# Fitting a nanobody to V-type ATP synthase subunit F

How can a binder grip a surface where greasy side chains, charged groups and polar backbone lie side by side? Burying hydrocarbon is favorable, but a polar group stripped of water needs a new partner. Bacterial V-type ATP synthase subunit F poses this problem for a 123-residue nanobody.

Target sequence: MKIFCISDNIDTNIGLRLAGVDGIVVHEREEVLKAIEEARKDKELGILIITRKLAQLVPEVIDELKLSASLPLVVEIPDRHLKKDEDNDYITRYVRDSIGIKV

Starting nanobody: EVQLLESGGGEVQPGGSLRLSCAASGFTFGIYLLSWYRQAPGKQREWVSTINVYGRTKYAESVKGRFTISRDNAKNTLYLQMSSLRAEDTAVYYCARGLTLRLSTREEDYDVWGQGTLVTVKP

Predicted starting complex, target first:
């Protein structure tokens, strides 16, 4: 089972990558749409993590994914302004606690 | 495991051609921005070319018209077709995977790098 993260900031991406979660950093609606489109082509993708700011750019797609009985499961994570070196583990713990799997 | 592996380097005469390949594994290839960089002996690594997920390309001025970047998502492979090679093209060439979908020349926007393949253009 693969986990993939779409985030609007490098700090979130770095934090999840330290826990072995691959991802990409995007900022615009069209970039989010393309990232989701490409991620859905991977039939091994089980969980799609997205920051709330980016989910709000594509609410129609997020709603469709959440209503679907098929993978991936969508997990929205908080938008967090990280101070240097302070919260690398926070995002990882949040994902782990929210979905109940080891990351 | 996420990996990039370059191949196709070698020795070539000035004016010659080479095709570099970068085999990708362990990740969803089609979602990523991809670039070639190069590093000549004693110099800083420099950007050569970028191709994004939409197929848009960008080239350093020093290689424009001579090099062509392309990707084959079905084979998880990035290519650099080099022609009209010159002595200043001698370098170790690296492929790199980007963190964003936008065309970028900044090294900090790339998170996975290959080990490189040596291209030598002999006088």

Every structure and binding outcome here comes from computation, not experiment. Numbering runs sequentially along each chain, without an antibody scheme, and residues belong to the nanobody unless marked as the target's. Each candidate is built from, and compared with, the running best. At first that is the starting design, which has no reliably predicted pose.

## 1. R102→S

Is R102→S, in CDR3, a good or a bad idea for binding?

Result: Neither, as predicted binding holds about steady. The small serine only grazes target E31, and the uncertain starting pose leaves no arginine contacts to compare. The edit is dropped.

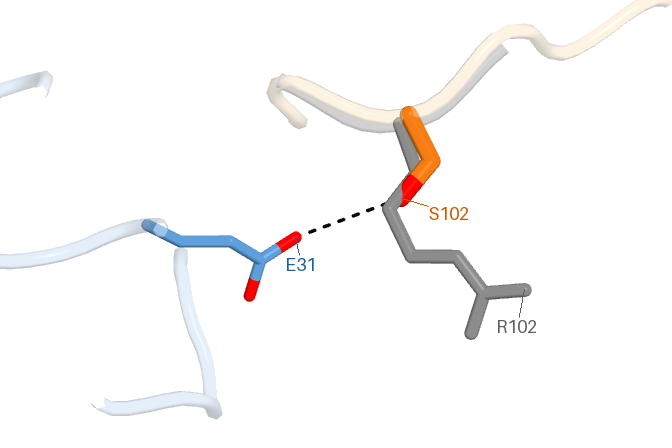
R102→S near target E31, with the old side chain gray, the new one orange and target residues blue. Only one of the repeated predictions is pictured each time, with dashes for its possible hydrogen bonds; the discussion ignores those that don't recur across predictions.

## 2. L99→I and L101→M

Would the CDR3 edits L99→I and L101→M be worth keeping?

Result: Yes, predicted binding improves greatly, making this the running best. A defined pose emerges, with I99 resting on target I10 and forming a backbone-to-backbone hydrogen bond with target V25. M101 lies against target I24, V26, E31, K34 and A35, where its flexible, unbranched chain plausibly fits between strand and helix. The two edits share the credit.

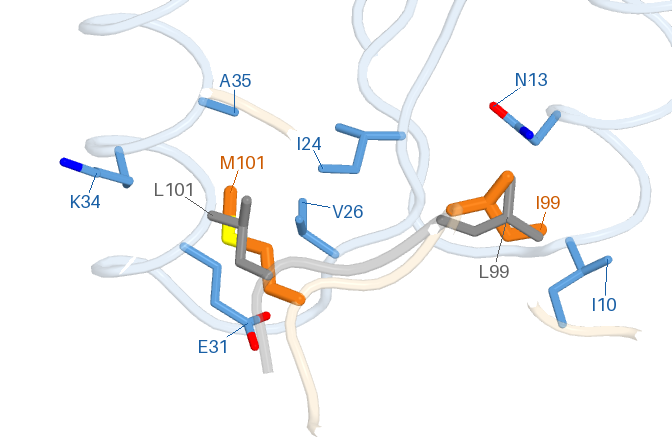
L99→I and L101→M with target I10, I24, V26, E31, K34 and A35.

## 3. G30→S and S104→T

What is the likely effect of G30→S in CDR1 with S104→T in CDR3?

Result: A predicted gain in binding, and both edits carry forward. G30 hardly reaches target E38, whereas serine hydrogen-bonds to it. Position 104 has no lasting target contact before or after, so the new bond is the likelier cause, though neither edit is tested alone.

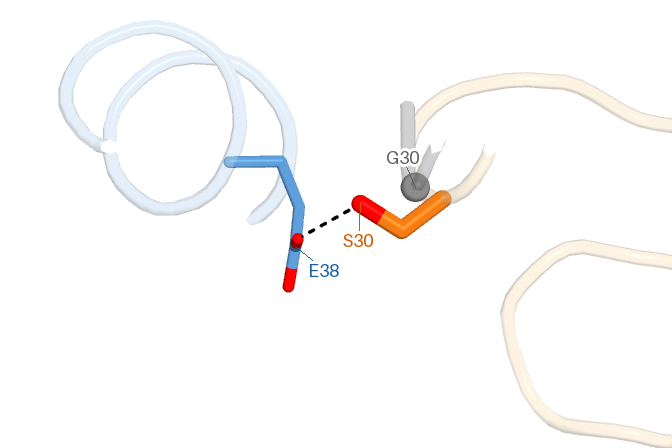
G30→S beside target E38.

## 4. L33→A

What affinity change is expected from L33→A in CDR1?

Result: A predicted increase, so A33 joins the running best. Neither residue steadily touches the target. Nearby, T28 gains contact with target E38 while I31 leaves target A39. The smaller side chain may let the loop settle differently.

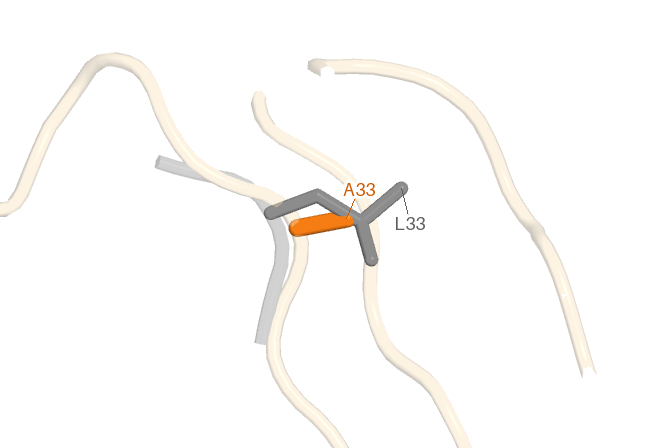
L33→A, with no target residue near enough to draw.

## 5. S30→G and I99→L

Should S30→G with I99→L count as a gain-of-binding candidate?

Result: No, it loses predicted binding and is set aside. Glycine gives up the hydrogen bond to target E38, and T28 loses its contact there too. Leucine retains isoleucine's contacts with target I10 and V25, which points toward position 30 without isolating it.

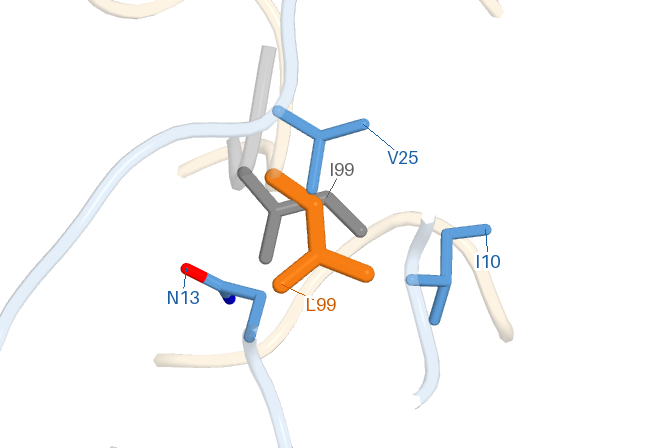
I99→L with target I10, N13 and V25.

## 6. M101→W and D111→Q

What would you expect the CDR3 edits M101→W and D111→Q to do to binding?

Result: They are predicted to weaken it sharply, and neither is kept. No dependable pose remains. Tryptophan may be too bulky for methionine's niche, and neutral glutamine cannot reproduce D111's salt bridge to target R17, but the cause is uncertain.

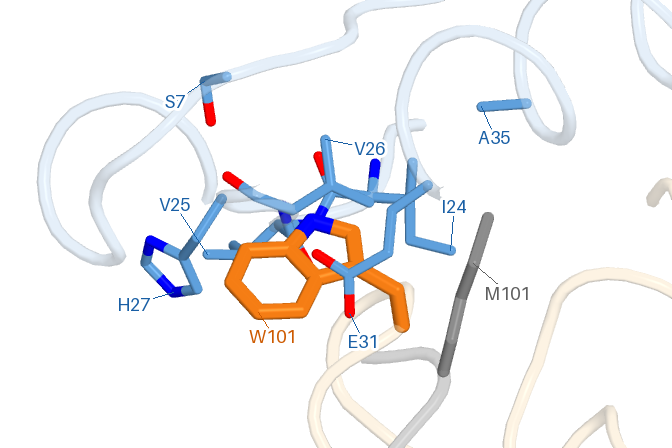
M101→W laid onto the earlier pose, with target I24, V26, H27, E31 and A35.

## 7. Y32→L

Is Y32→L, in CDR1, a good or a bad idea?

Result: A bad one, as modelled binding drops steeply, so Y32 stays. Tyrosine lies against target G23 and I24 and hydrogen-bonds to that glycine's backbone. Leucine keeps only the contact with target I24, suggesting that hydrophobicity alone is insufficient.

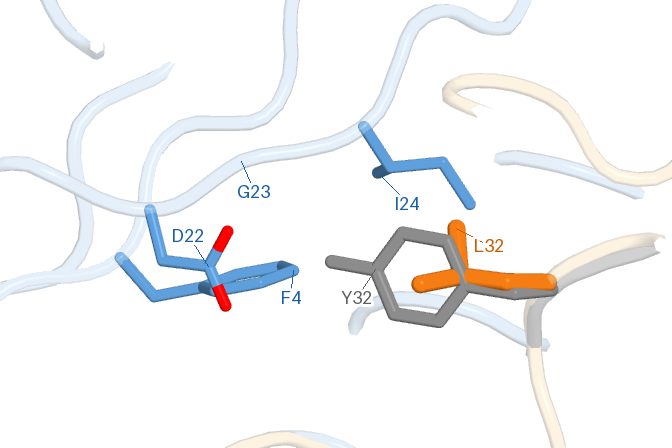
Y32→L with target F4, D22, G23 and I24.

## 8. Y32→Q

If Y32→Q were adopted, would it be worth keeping?

Result: No, predicted binding declines greatly. Glutamine preserves the hydrogen bond to the backbone of target G23 but loses the ring's packing. Elsewhere, I31 gains target A35 and R102 leaves target H27. Together, the two replacements suggest that tyrosine's value lies in supplying both a broad surface and a hydrogen bond.

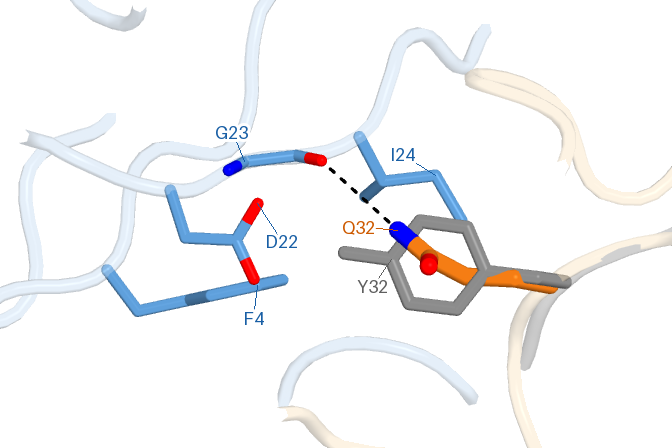
Y32→Q with target F4, D22, G23 and I24.

## 9. M101→I and D111→Y

What is the likely effect of M101→I with D111→Y?

Result: A large predicted loss, leaving the running best unchanged. Branched isoleucine reaches only target V26 and E31, while Y111 trades the salt bridge for contact with target I14. Y32 also stops packing against target G23, and I99 against target I10. A looser overall fit seems likely, and either edit could contribute.

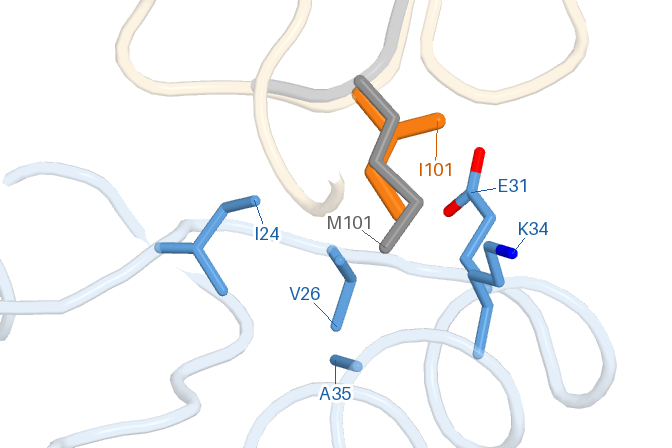
M101→I with target I24, V26, E31, K34 and A35.

## 10. I99→Y and M101→V

What affinity change is expected from I99→Y with M101→V?

Result: A large computed decrease, so both are discarded. Y99 keeps the backbone bond to target V25, which needs no particular side chain, but loses target I10. The short valine gives up target I24, K34 and A35. Poorer packing at either position or both probably explains the drop.

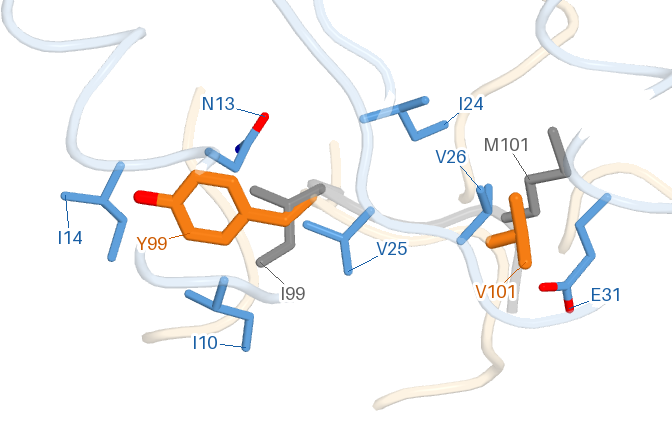
I99→Y and M101→V with target I10, I24, V25, V26 and E31.

## 11. Y54→A and R102→M

Does Y54→A in CDR2, paired with R102→M, make a gain-of-binding candidate?

Result: No, predicted binding falls heavily, and the pair is dropped. In the running best, R102 leans on target H27 and forms salt bridges with target E28 and E31. Uncharged methionine merely brushes the latter. Alanine removes Y54's faint contact with target K34, and T28 and V53 lose their packing. The missing charge is a plausible, unisolated cause.

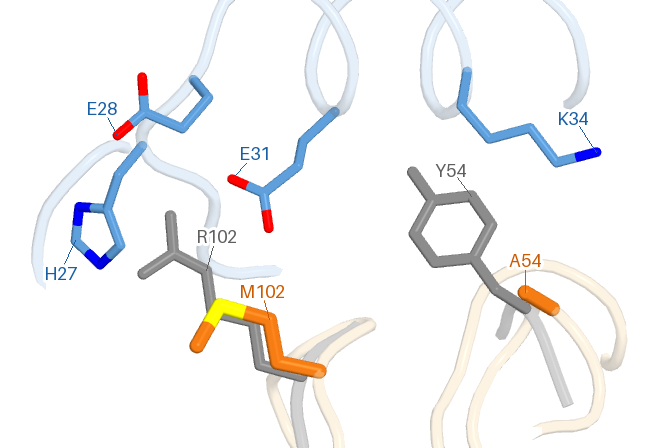
Y54→A and R102→M with target H27, E28, E31 and K34.

## 12. R102→K and D111→H

What would you expect R102→K and D111→H to do to binding?

Result: Probably little, as the prediction is about level and the running best stands. Lysine retains only the salt bridge to target E31. H111 touches target I14 instead of pairing with target R17, and T100 gains a hydrogen bond to the backbone of target V25. D111's salt bridge thus appears replaceable, although gains may be offsetting losses.

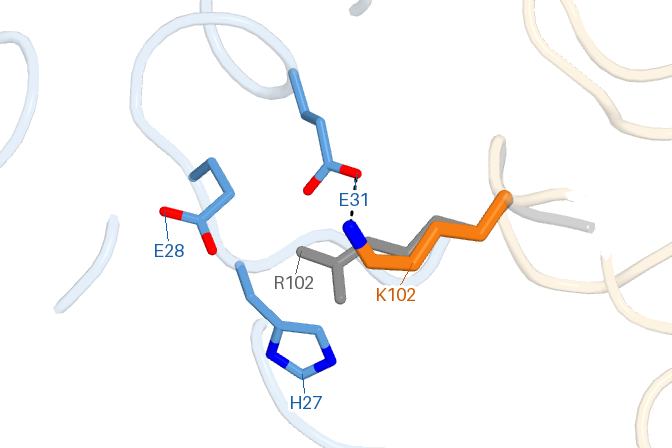
R102→K with target H27, E28 and E31.

## 13. Y54→H and R102→Y

Is combining Y54→H with R102→Y a good or a bad idea?

Result: A bad one, with far weaker predicted binding, and neither edit survives. The nanobody can no longer be placed reliably, so new contacts cannot explain the result. Removing a positive charge beside target E28 and E31 is again a suspect, though H54 may contribute.

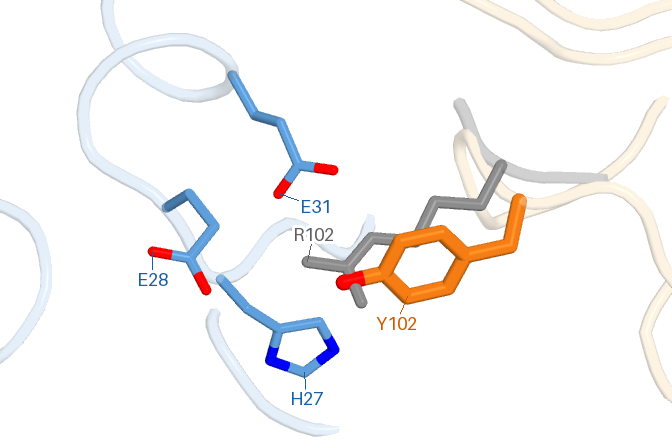
R102→Y laid onto the earlier pose, with target H27, E28 and E31.

## 14. I99→L and M101→V

Would I99→L and M101→V be worth adopting?

Result: No, modelled binding declines sharply. L99 holds its backbone bond but here loses target I10, and valine misses target K34 and A35. T28 and I31 also shed contacts. New hydrogen bonds, from Y32 to target D22 and from Y54 to the backbone of target E30, apparently fail to compensate.

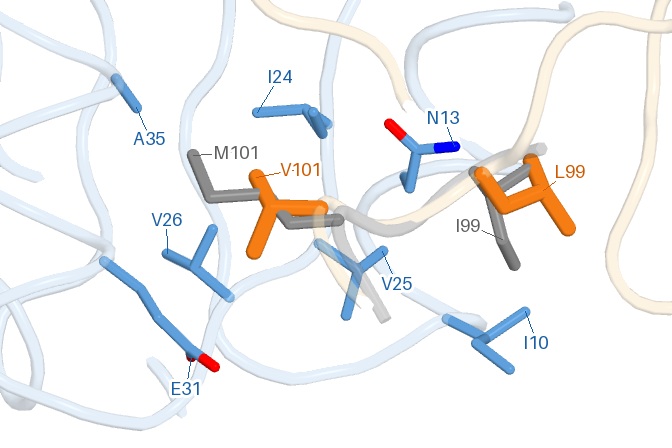
I99→L and M101→V with target I10, I24, V25, V26, E31 and A35.

## 15. V53→I and M101→L

What is the likely effect of V53→I in CDR2 with M101→L?

Result: A large predicted loss, so neither carries forward. Position 53 touches target K34 either way. L101 keeps target I24, V26 and E31 but loses target K34 and A35, while T28 and Y32 also lose packing. Leucine resembles methionine in size, so shape may be what matters.

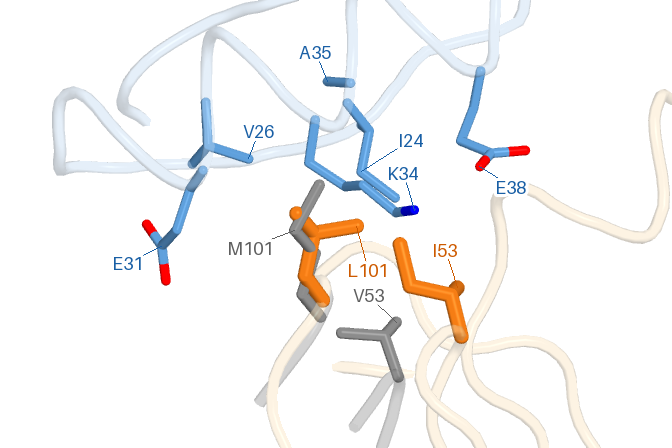
V53→I and M101→L with target I24, V26, E31, K34, A35 and E38.

## 16. S30→G and M101→L

What affinity change is expected from S30→G with M101→L?

Result: A large predicted decrease, and the running best holds. Leucine again misses target K34 and A35, and glycine forfeits the bond to target E38. T28 loses that glutamate too, and R102 loses target H27. The fall exceeds that of candidate 5, which also carries G30, suggesting that M101→L adds to the damage.

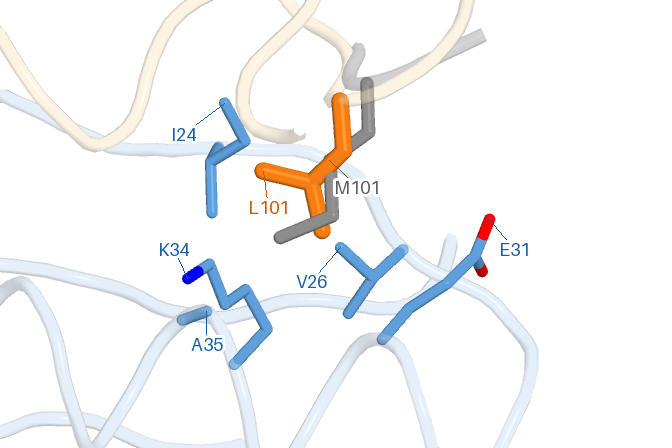
M101→L with target I24, V26, E31, K34 and A35.

## What this target wants

The overall best is candidate 4, which carries G30→S, L33→A, L99→I, L101→M and S104→T. It has a confidently modelled interface and far better predicted binding than the start.

Final sequence: EVQLLESGGGEVQPGGSLRLSCAASGFTFSIYALSWYRQAPGKQREWVSTINVYGRTKYAESVKGRFTISRDNAKNTLYLQMSSLRAEDTAVYYCARGITMRLTTREEDYDVWGQGTLVTVKP

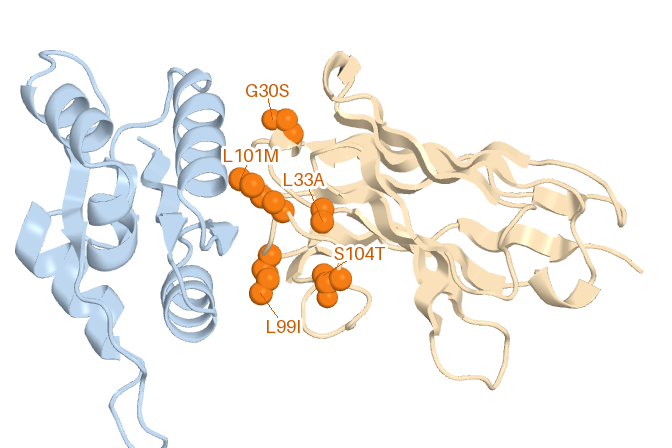
The final complex, with the target pale blue, the nanobody pale orange and side chains that differ from the start as orange spheres.

In CDR3, the predictions favor a long, unbranched methionine at 101, spanning from target I24 and V26 to the helix bearing target E31, K34 and A35. Beside it, they favor isoleucine at 99, covering target I10 while its backbone pairs with target V25, and a positive side chain at 102 facing the target's glutamates. R97 and D111 add salt bridges to target D22 and R17 respectively, though each also lies near a like charge. R97 is untested, and position 111 appears adaptable.

In CDR1, the predictions favor tyrosine at 32 for both packing and hydrogen bonding, a small donor at 30 for target E38, and alanine over leucine at 33. T28 and I31, with V53 in CDR2, supply further packing.

The predictions disfavor leucine or glutamine at 32. They also point away from branched or bulky residues at 101, glycine at 30 and, once a pose is established, a neutral residue at 102, although those lessons rest on paired edits.